User: This site poses a mixed chemical problem. One strand edge offers backbone hydrogen bonds, while the helices beside it set apolar and aromatic side chains among acids and lysines. A binder has to satisfy both. The target is a ParE-like toxin from a Lacibacter type II ParDE toxin-antitoxin system, perhaps one domain of it, and the binder is a nanobody, numbered sequentially along the chain shown.

The target's sequence: MAFKLIVRSDVWTDVESAVDWYDHEVSGLGQRFFHSFEESAKKIVQNPYHYSFITKNVRRCPIKRFPYSILYITEESNIFILAVINRRRSNAYIRKRVK
The starting binder's sequence: QVQLVESGGGSVQAGGSLRLSCAASGSTSSIYAMGWFRQAPGKEREGVAALSSDGVIIYYADSVKGRFTVSLDNAKNTVYLQMNSLKPEDTALYYCAAPIRSNPYWDRAGSYDYWGQGTQVTVSA

Predicted complex (target, then binder):
Amino acid sequence: MAFKLIVRSDVWTDVESAVDWYDHEVSGLGQRFFHSFEESAKKIVQNPYHYSFITKNVRRCPIKRFPYSILYITEESNIFILAVINRRRSNAYIRKRVK
Amino acid sequence: QVQLVESGGGSVQAGGSLRLSCAASGSTSSIYAMGWFRQAPGKEREGVAALSSDGVIIYYADSVKGRFTVSLDNAKNTVYLQMNSLKPEDTALYYCAAPIRSNPYWDRAGSYDYWGQGTQVTVSA
């Protein structure tokens, strides 16, 4: 059965904030971030178990070319993104976001 | 050019279900994604859900999380919005929309170039 990847509003806030930040720095860079986010998300769908756990059942997929990662879980045929975060964030912050 | 036609609207009591359809026709090869929006009287049009053109990545508004499900039938160029556990605040005119090009803001109406005429959903207490 094919997997679907779900982006909810609170996770979308993570993505939107990064897009806005990069567009403010360089016009068009936010759109390149978004394309890299979706490209990485599709790689997760192609092989949901490929990426290593960072805690419990939460896996981390790096976003190509940007210092961000997608944190996700799998449940049945769904992939739920829990956060999209900058790699510099502390472990405490990560645990708070993925509870 | 792309034409979008919604159907499946109607009246239902709170707790009920409805399934909306959005059929796309015309030059659909240029469509990157599809989105569902709604507009209640006196309110701004708001994003409800969206999906990538291959139906793999799905975006949902918090207000519908766990209650609405988007799916795609590629063979029919049709996107569905299954609405369960309907509430009176879900009452609105529901639109489907499609962009000409990739745009990061799935929930902004300005990101979409083609729009259907809408289908009314009314949820009574």

Reply: One caution first: nothing here was tested at the bench, and structures and binding effects alike are a model's predictions. Each step edits the best design so far, and an edit is kept only if binding is predicted to improve.

User: Before I put P104R with D107E on the order sheet, tell me: does the pair hurt binding to the target? Both sit in CDR3.

Reply: Yes, binding is predicted to suffer badly. In the starting design, P104 rests on the target's V19 and F34, and D107 sits near its E16, acid facing acid. With both edits the model settles on no reliable pose. Arginine probably suits that apolar spot poorly, and D107E keeps the like charge, but the pair can't be separated.

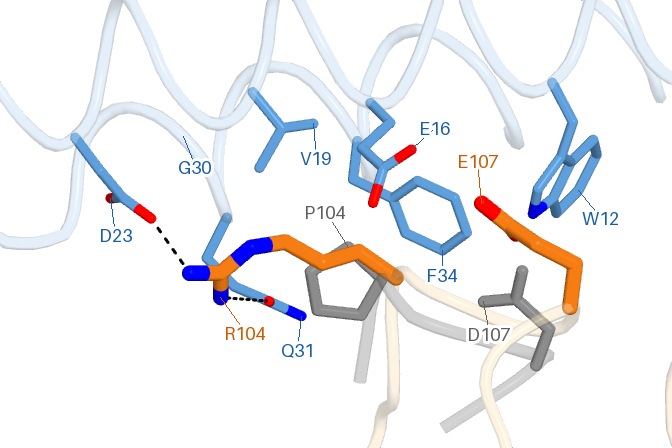
P104R and D107E in close-up, old side chains gray, new ones orange, and target residues including E16, V19 and F34 blue. Dashes in these pictures mark polar contacts in a single prediction; a bond that most other predictions lack is treated as absent in the text.

User: I'd be thankful to know whether Y59R, in CDR2, loses or gains affinity relative to the best design so far.

Reply: It loses affinity, by prediction. Y59 touches the target's V7 and W12 and hydrogen-bonds to its E38. R59 keeps only W12. The binder's S102 picks up a bond to E38, but G55 and Y60 each lose a backbone bond to the target's strand. The likely reason is that a flexible charged chain replaces a broad aromatic one here.

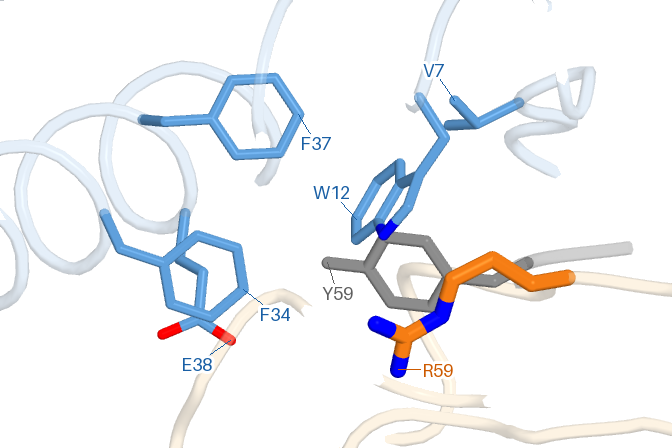
Y59R beside the target's V7, W12 and E38.

User: Rate I57R as a modification to the binder's binding. It is also in CDR2.

Reply: Harmful, most likely, and by a large margin. I57 lies against the target's E38, A41 and K42. The variant has no dependable predicted pose, so its new contacts can't be read. A plausible reason is that a long, charged chain fits badly where a compact apolar one sat.

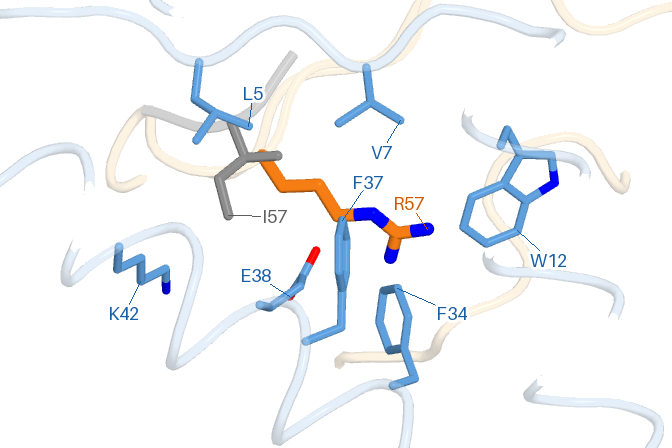
I57R, laid onto the earlier design's pose, near the target's E38 and K42.

User: What happens to affinity for the target when G55V and Y59D are introduced together?

Reply: Affinity is predicted to fall sharply. G55 gives a backbone hydrogen bond to the target's K4, and Y59 has the contacts with V7, W12 and E38 described above. The model can't place the double variant with confidence. Y59D puts an acid near the target's acidic E38, which may contribute, but neither edit is tested alone.

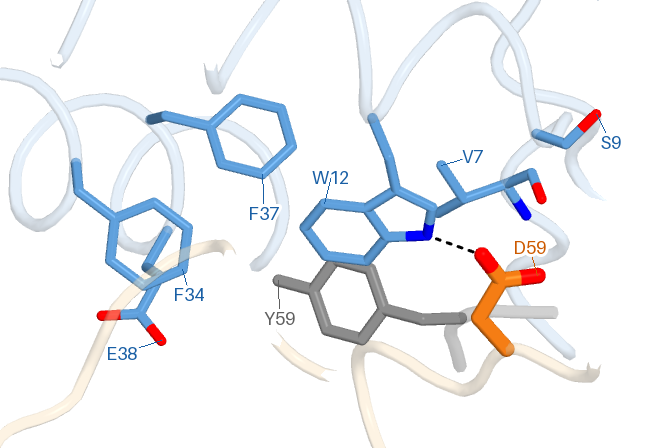
Y59D near the target's V7, W12 and E38.

User: After I58L and Y59F, how well does this binder bind?

Reply: Probably far less well than before. I58 pairs through its backbone with the target's L5 and V7, while its side chain covers K4 and I6. Y59F removes the hydroxyl that can bond to E38. Both changes look modest, yet the predicted pose is unreliable, and the contacts don't show which edit matters.

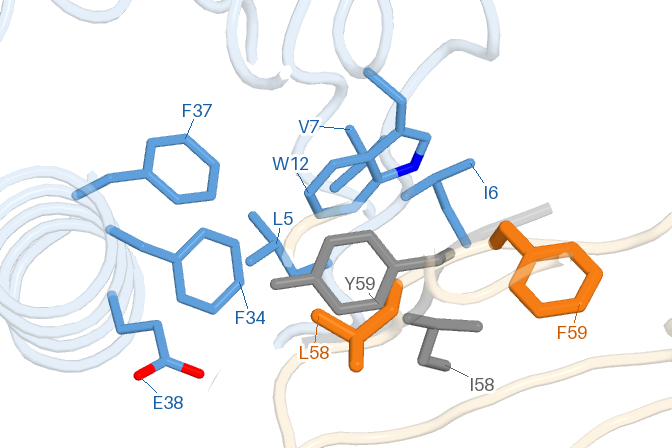
I58L and Y59F near the target's L5, V7, W12 and E38.

User: Is I57Y an upgrade over the best design so far for binding?

Reply: No, it's predicted to be a serious downgrade. I57 is back in the comparison, against the target's E38, A41 and K42, and tyrosine there leaves the model without a trustworthy pose. Tyrosine carries no charge, so size is the likelier problem: the ring may be too large for this space.

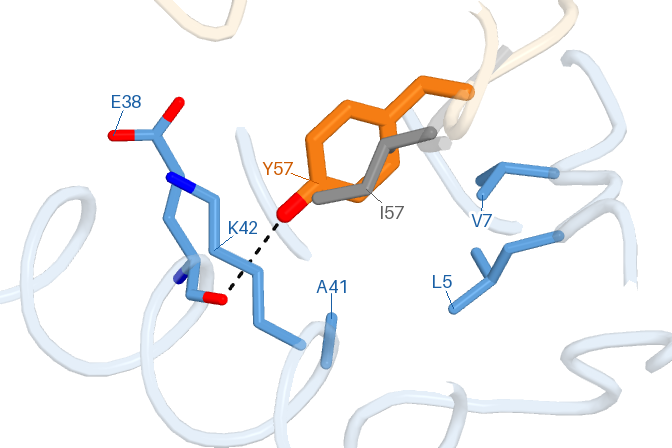
I57Y near the target's E38, A41 and K42.

User: Before I order W106F, in CDR3, tell me: does it hurt binding to the target?

Reply: Yes, binding is predicted to weaken. W106 stacks its bulk on the target's W12, and F106 still reaches it. Elsewhere, G55 loses its backbone bond to K4, I57 moves from K42 to W12, and Y59 trades V7 for S9, while D62 gains a hydrogen bond to S9. The smaller ring probably covers W12 less fully.

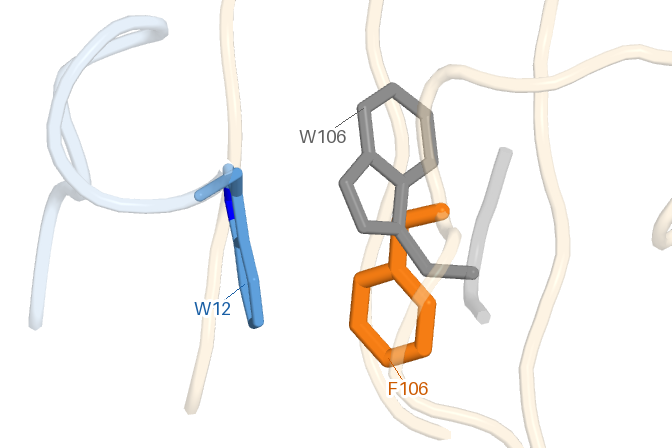
W106F against the target's W12.

User: Does V56I, in CDR2, lose or gain affinity relative to the best design so far?

Reply: It gains affinity, by prediction, so I56 is carried forward. Both side chains rest on the target's V45, and both residues pair with L5 through the backbone. Isoleucine's slightly larger apolar surface may fill the contact better. Y59 gives up its bond to E38 here, and D62 gains one to S9. Many of the same shifts accompany W106F, so they don't explain the gain by themselves.

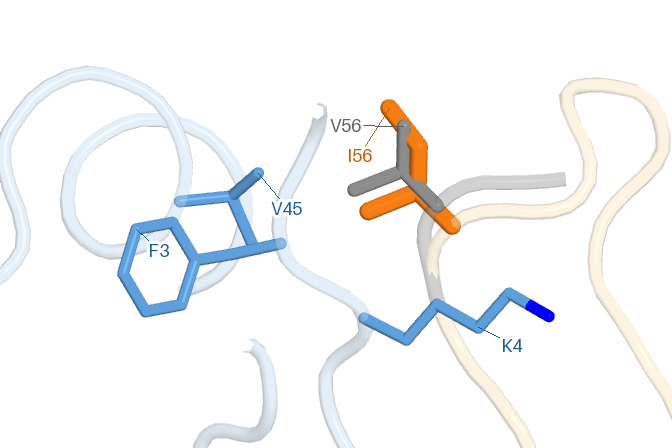
V56I near the target's K4 and V45.

User: Rate Y32S with Y105V as a modification to the binder's binding. The first is in CDR1, the second in CDR3.

Reply: Harmful, most likely, and strongly so. Y32 touches the target's F34 and E38 and hydrogen-bonds to E38; S32 has no lasting contact. Y105 touches E16 and bonds to D20; V105 keeps only E16. Losing two aromatic rings and two hydrogen bonds is a reasonable explanation, though the pair hides each tyrosine's share.

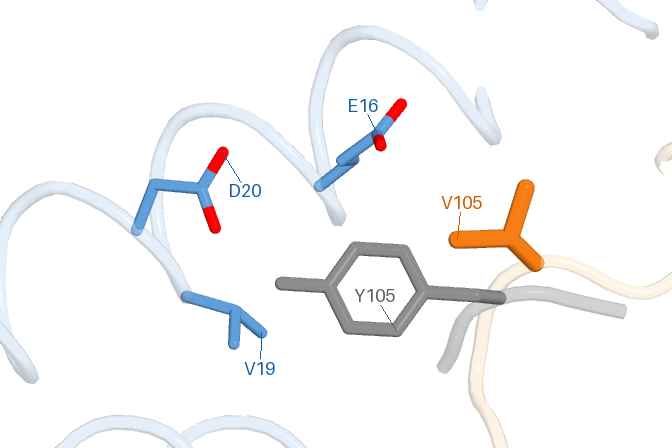
Y105V near the target's E16, V19 and D20.

User: What happens to affinity for the target when D107G is introduced into the binder?

Reply: Affinity is predicted to rise, and G107 is carried forward. D107 sets a negative charge near the target's E16; G107 makes no steady contact. Removing that repulsion is the likely benefit. Y60 and D62 also gain hydrogen bonds to the target's S9.

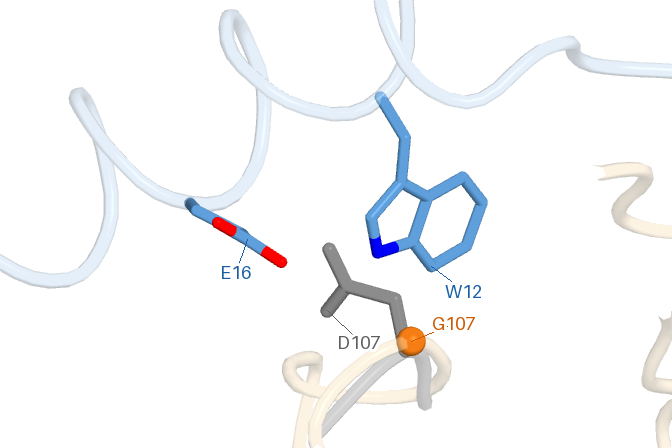
D107G near the target's W12 and E16.

User: After I56K, how well does this binder bind?

Reply: Probably much less well than before. K56 keeps the backbone pairing with the target's L5 and still lies on V45, so the listed contacts look unchanged. The inference is that a charged chain pays a price against apolar V45 that a contact list doesn't show.

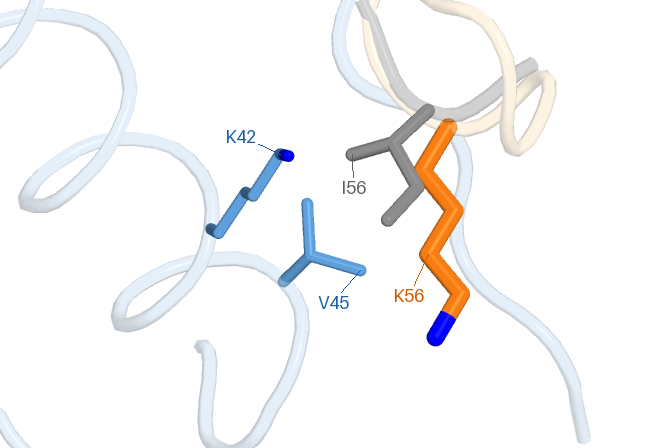
I56K near the target's K42 and V45.

User: Are I57K and W106L together an upgrade over the best design so far?

Reply: No, they're predicted to be a large downgrade. I57 now touches the target's W12, E38 and A41, and W106 touches W12 and F34. The double variant gets no firm pose. It swaps an apolar chain for a charged one and removes an aromatic ring, either of which could hurt.

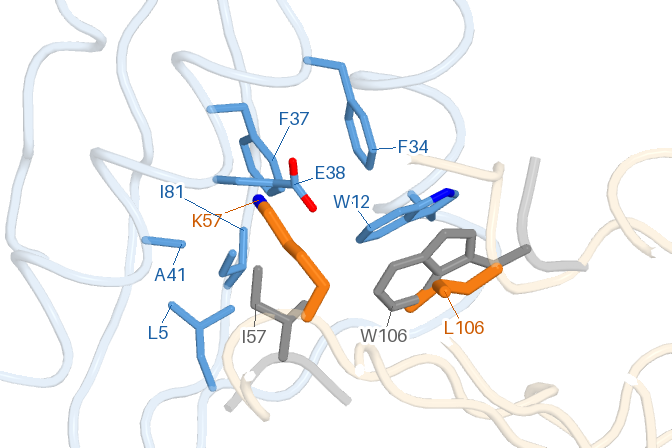
I57K and W106L, laid onto the earlier design's pose, near the target's W12, F34 and E38.

User: Before I order I56F, tell me: does it hurt binding to the target?

Reply: Yes, binding is predicted to suffer greatly. F56 keeps the backbone pairing with L5 and the contact with V45. Around it, I57 leaves the target's E38, and D62 loses D10 and its side chain's bond to the S9 backbone. Phenylalanine is apolar, so its bulk is the likelier fault.

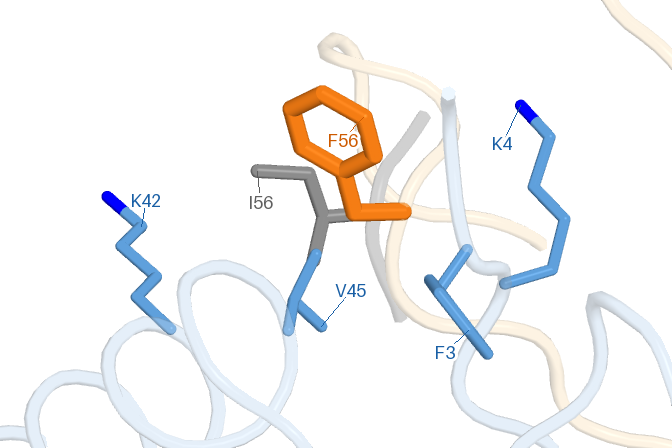
I56F near the target's K4, K42 and V45.

User: Does N103F with P104M, both in CDR3, lose or gain affinity relative to the best design so far?

Reply: It loses affinity heavily, by prediction. N103 only grazes the target's Q31 and F34, and F103 does little more with F34 and E38. P104 gives a backbone hydrogen bond to W12 and rests on V19 and F34; M104 keeps both apolar contacts, adds Q31 and loses the bond. W106 also leaves F34. These changes don't clearly account for so large a drop, or say which edit causes it.

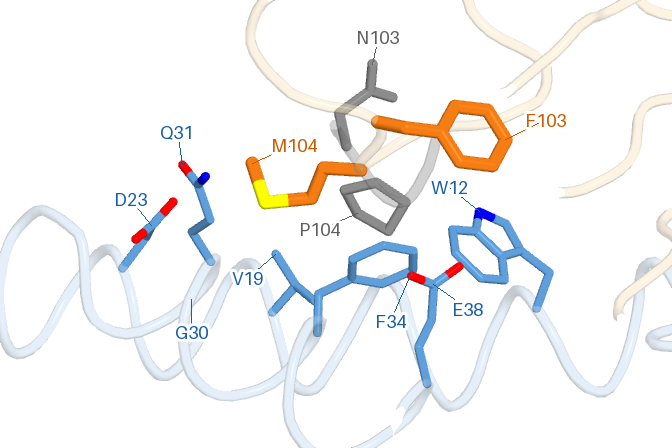
N103F and P104M near the target's W12, V19, Q31 and F34.

User: Rate P104E alone as a modification to the binder's binding.

Reply: Harmful, most likely. E104 gains a hydrogen bond to the target's Q31 but gives up the backbone bond to W12 and the contacts with V19 and F34. Y60 also loses its backbone pairing with V7 and S9. An acid is probably a poor replacement for an apolar residue here.

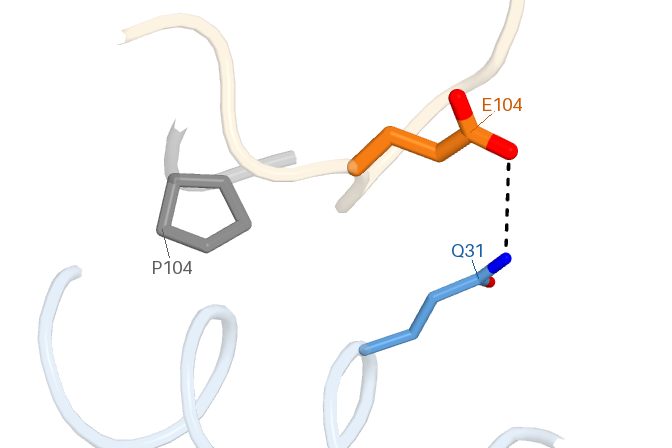
P104E near the target's Q31, with the old binder laid onto the new pose.

User: What happens to affinity when Y59I and P99V are introduced together?

Reply: Affinity is predicted to rise, and both edits are carried forward. I59 touches the target's S9 and W12, just as Y59 does in the best design so far. P99, in CDR3, has no steady target contact, nor does V99. Y32 regains its bond to E38, while I57 moves to L5 and leaves E38 and A41. An apolar chain evidently can serve against W12, but the credit belongs to the pair.

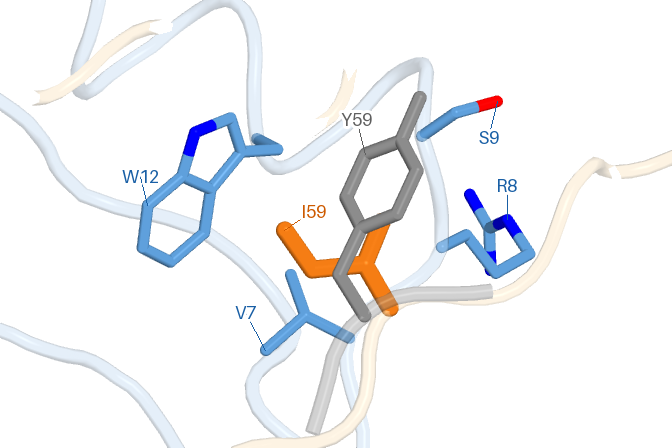
Y59I near the target's V7, S9 and W12.

User: After I57T, how well does this binder bind?

Reply: Probably about as well as before, so I57 stays. T57 keeps the target's L5 but loses W12, and the neighboring I58 loses K4. Threonine is small and uncharged, which may be why the position tolerates it.

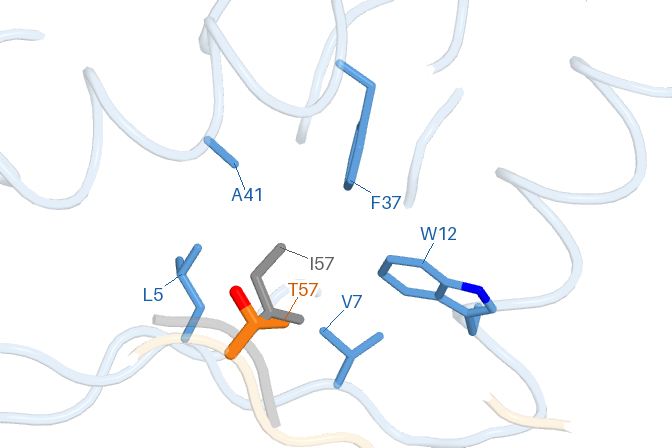
I57T near the target's L5 and W12.

User: Is D54E with I59Q, both in CDR2, an upgrade over the best design so far?

Reply: No, it's predicted to be a downgrade. D54 hardly reaches the target's K42, whereas E54 forms a salt bridge with it. Q59 holds W12 but swaps S9 for V7. The new salt bridge doesn't rescue the pair; a polar amide against W12 may cost more, though neither edit is isolated.

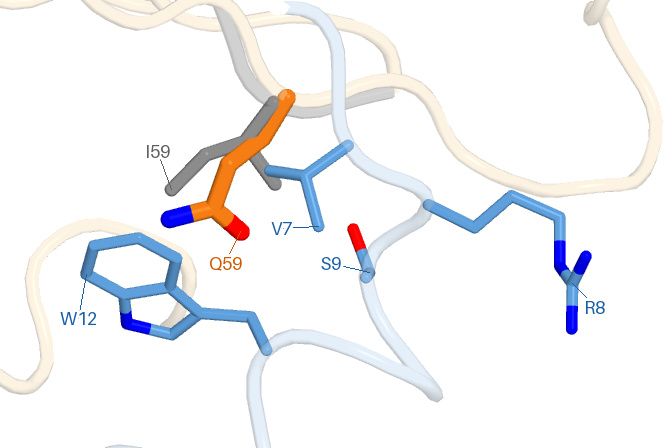
I59Q near the target's V7, S9 and W12.

User: So which design comes out on top?

Reply: The one carrying V56I, Y59I, P99V and D107G, predicted to bind far better than the start.

The final binder's sequence: QVQLVESGGGSVQAGGSLRLSCAASGSTSSIYAMGWFRQAPGKEREGVAALSSDGIIIIYADSVKGRFTVSLDNAKNTVYLQMNSLKPEDTALYYCAAVIRSNPYWGRAGSYDYWGQGTQVTVSA

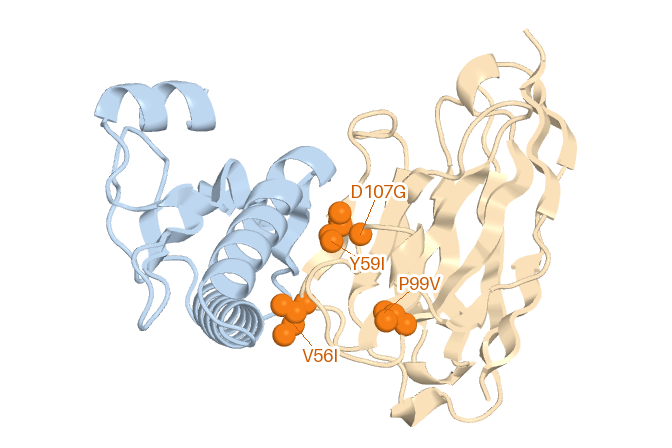
The whole final complex, target pale blue and binder pale orange, with the changed side chains as orange spheres.

User: What does this target want from a binder, then?

Reply: The predictions favor a CDR2 strand that pairs with the target's own. Binder residues 56, 58 and 60 do this through their backbones, at the target's L5, V7 and S9. Position 56 favors isoleucine against V45; lysine and phenylalanine both look far worse, despite intact pairing. Position 57 favors something compact and uncharged: isoleucine and threonine score alike, while arginine and tyrosine look very poor.

Position 59 faces W12. Isoleucine does well there, though it arrived with P99V. Arginine alone looks worse, and aspartate, phenylalanine and glutamine failed only in company.

In CDR3, keep P104 by V19 and F34, since glutamate alone weakens predicted binding and arginine and methionine failed in pairs. Keep W106 on W12, as even phenylalanine looks worse. Avoid an acid at 107, near the target's E16; R108, never edited, offers that acid a salt bridge. Y32 and Y105 bond to E38 and D20, and losing both together looks very costly. Above all, a preserved or added contact is no guarantee: charge and size still have to suit the spot.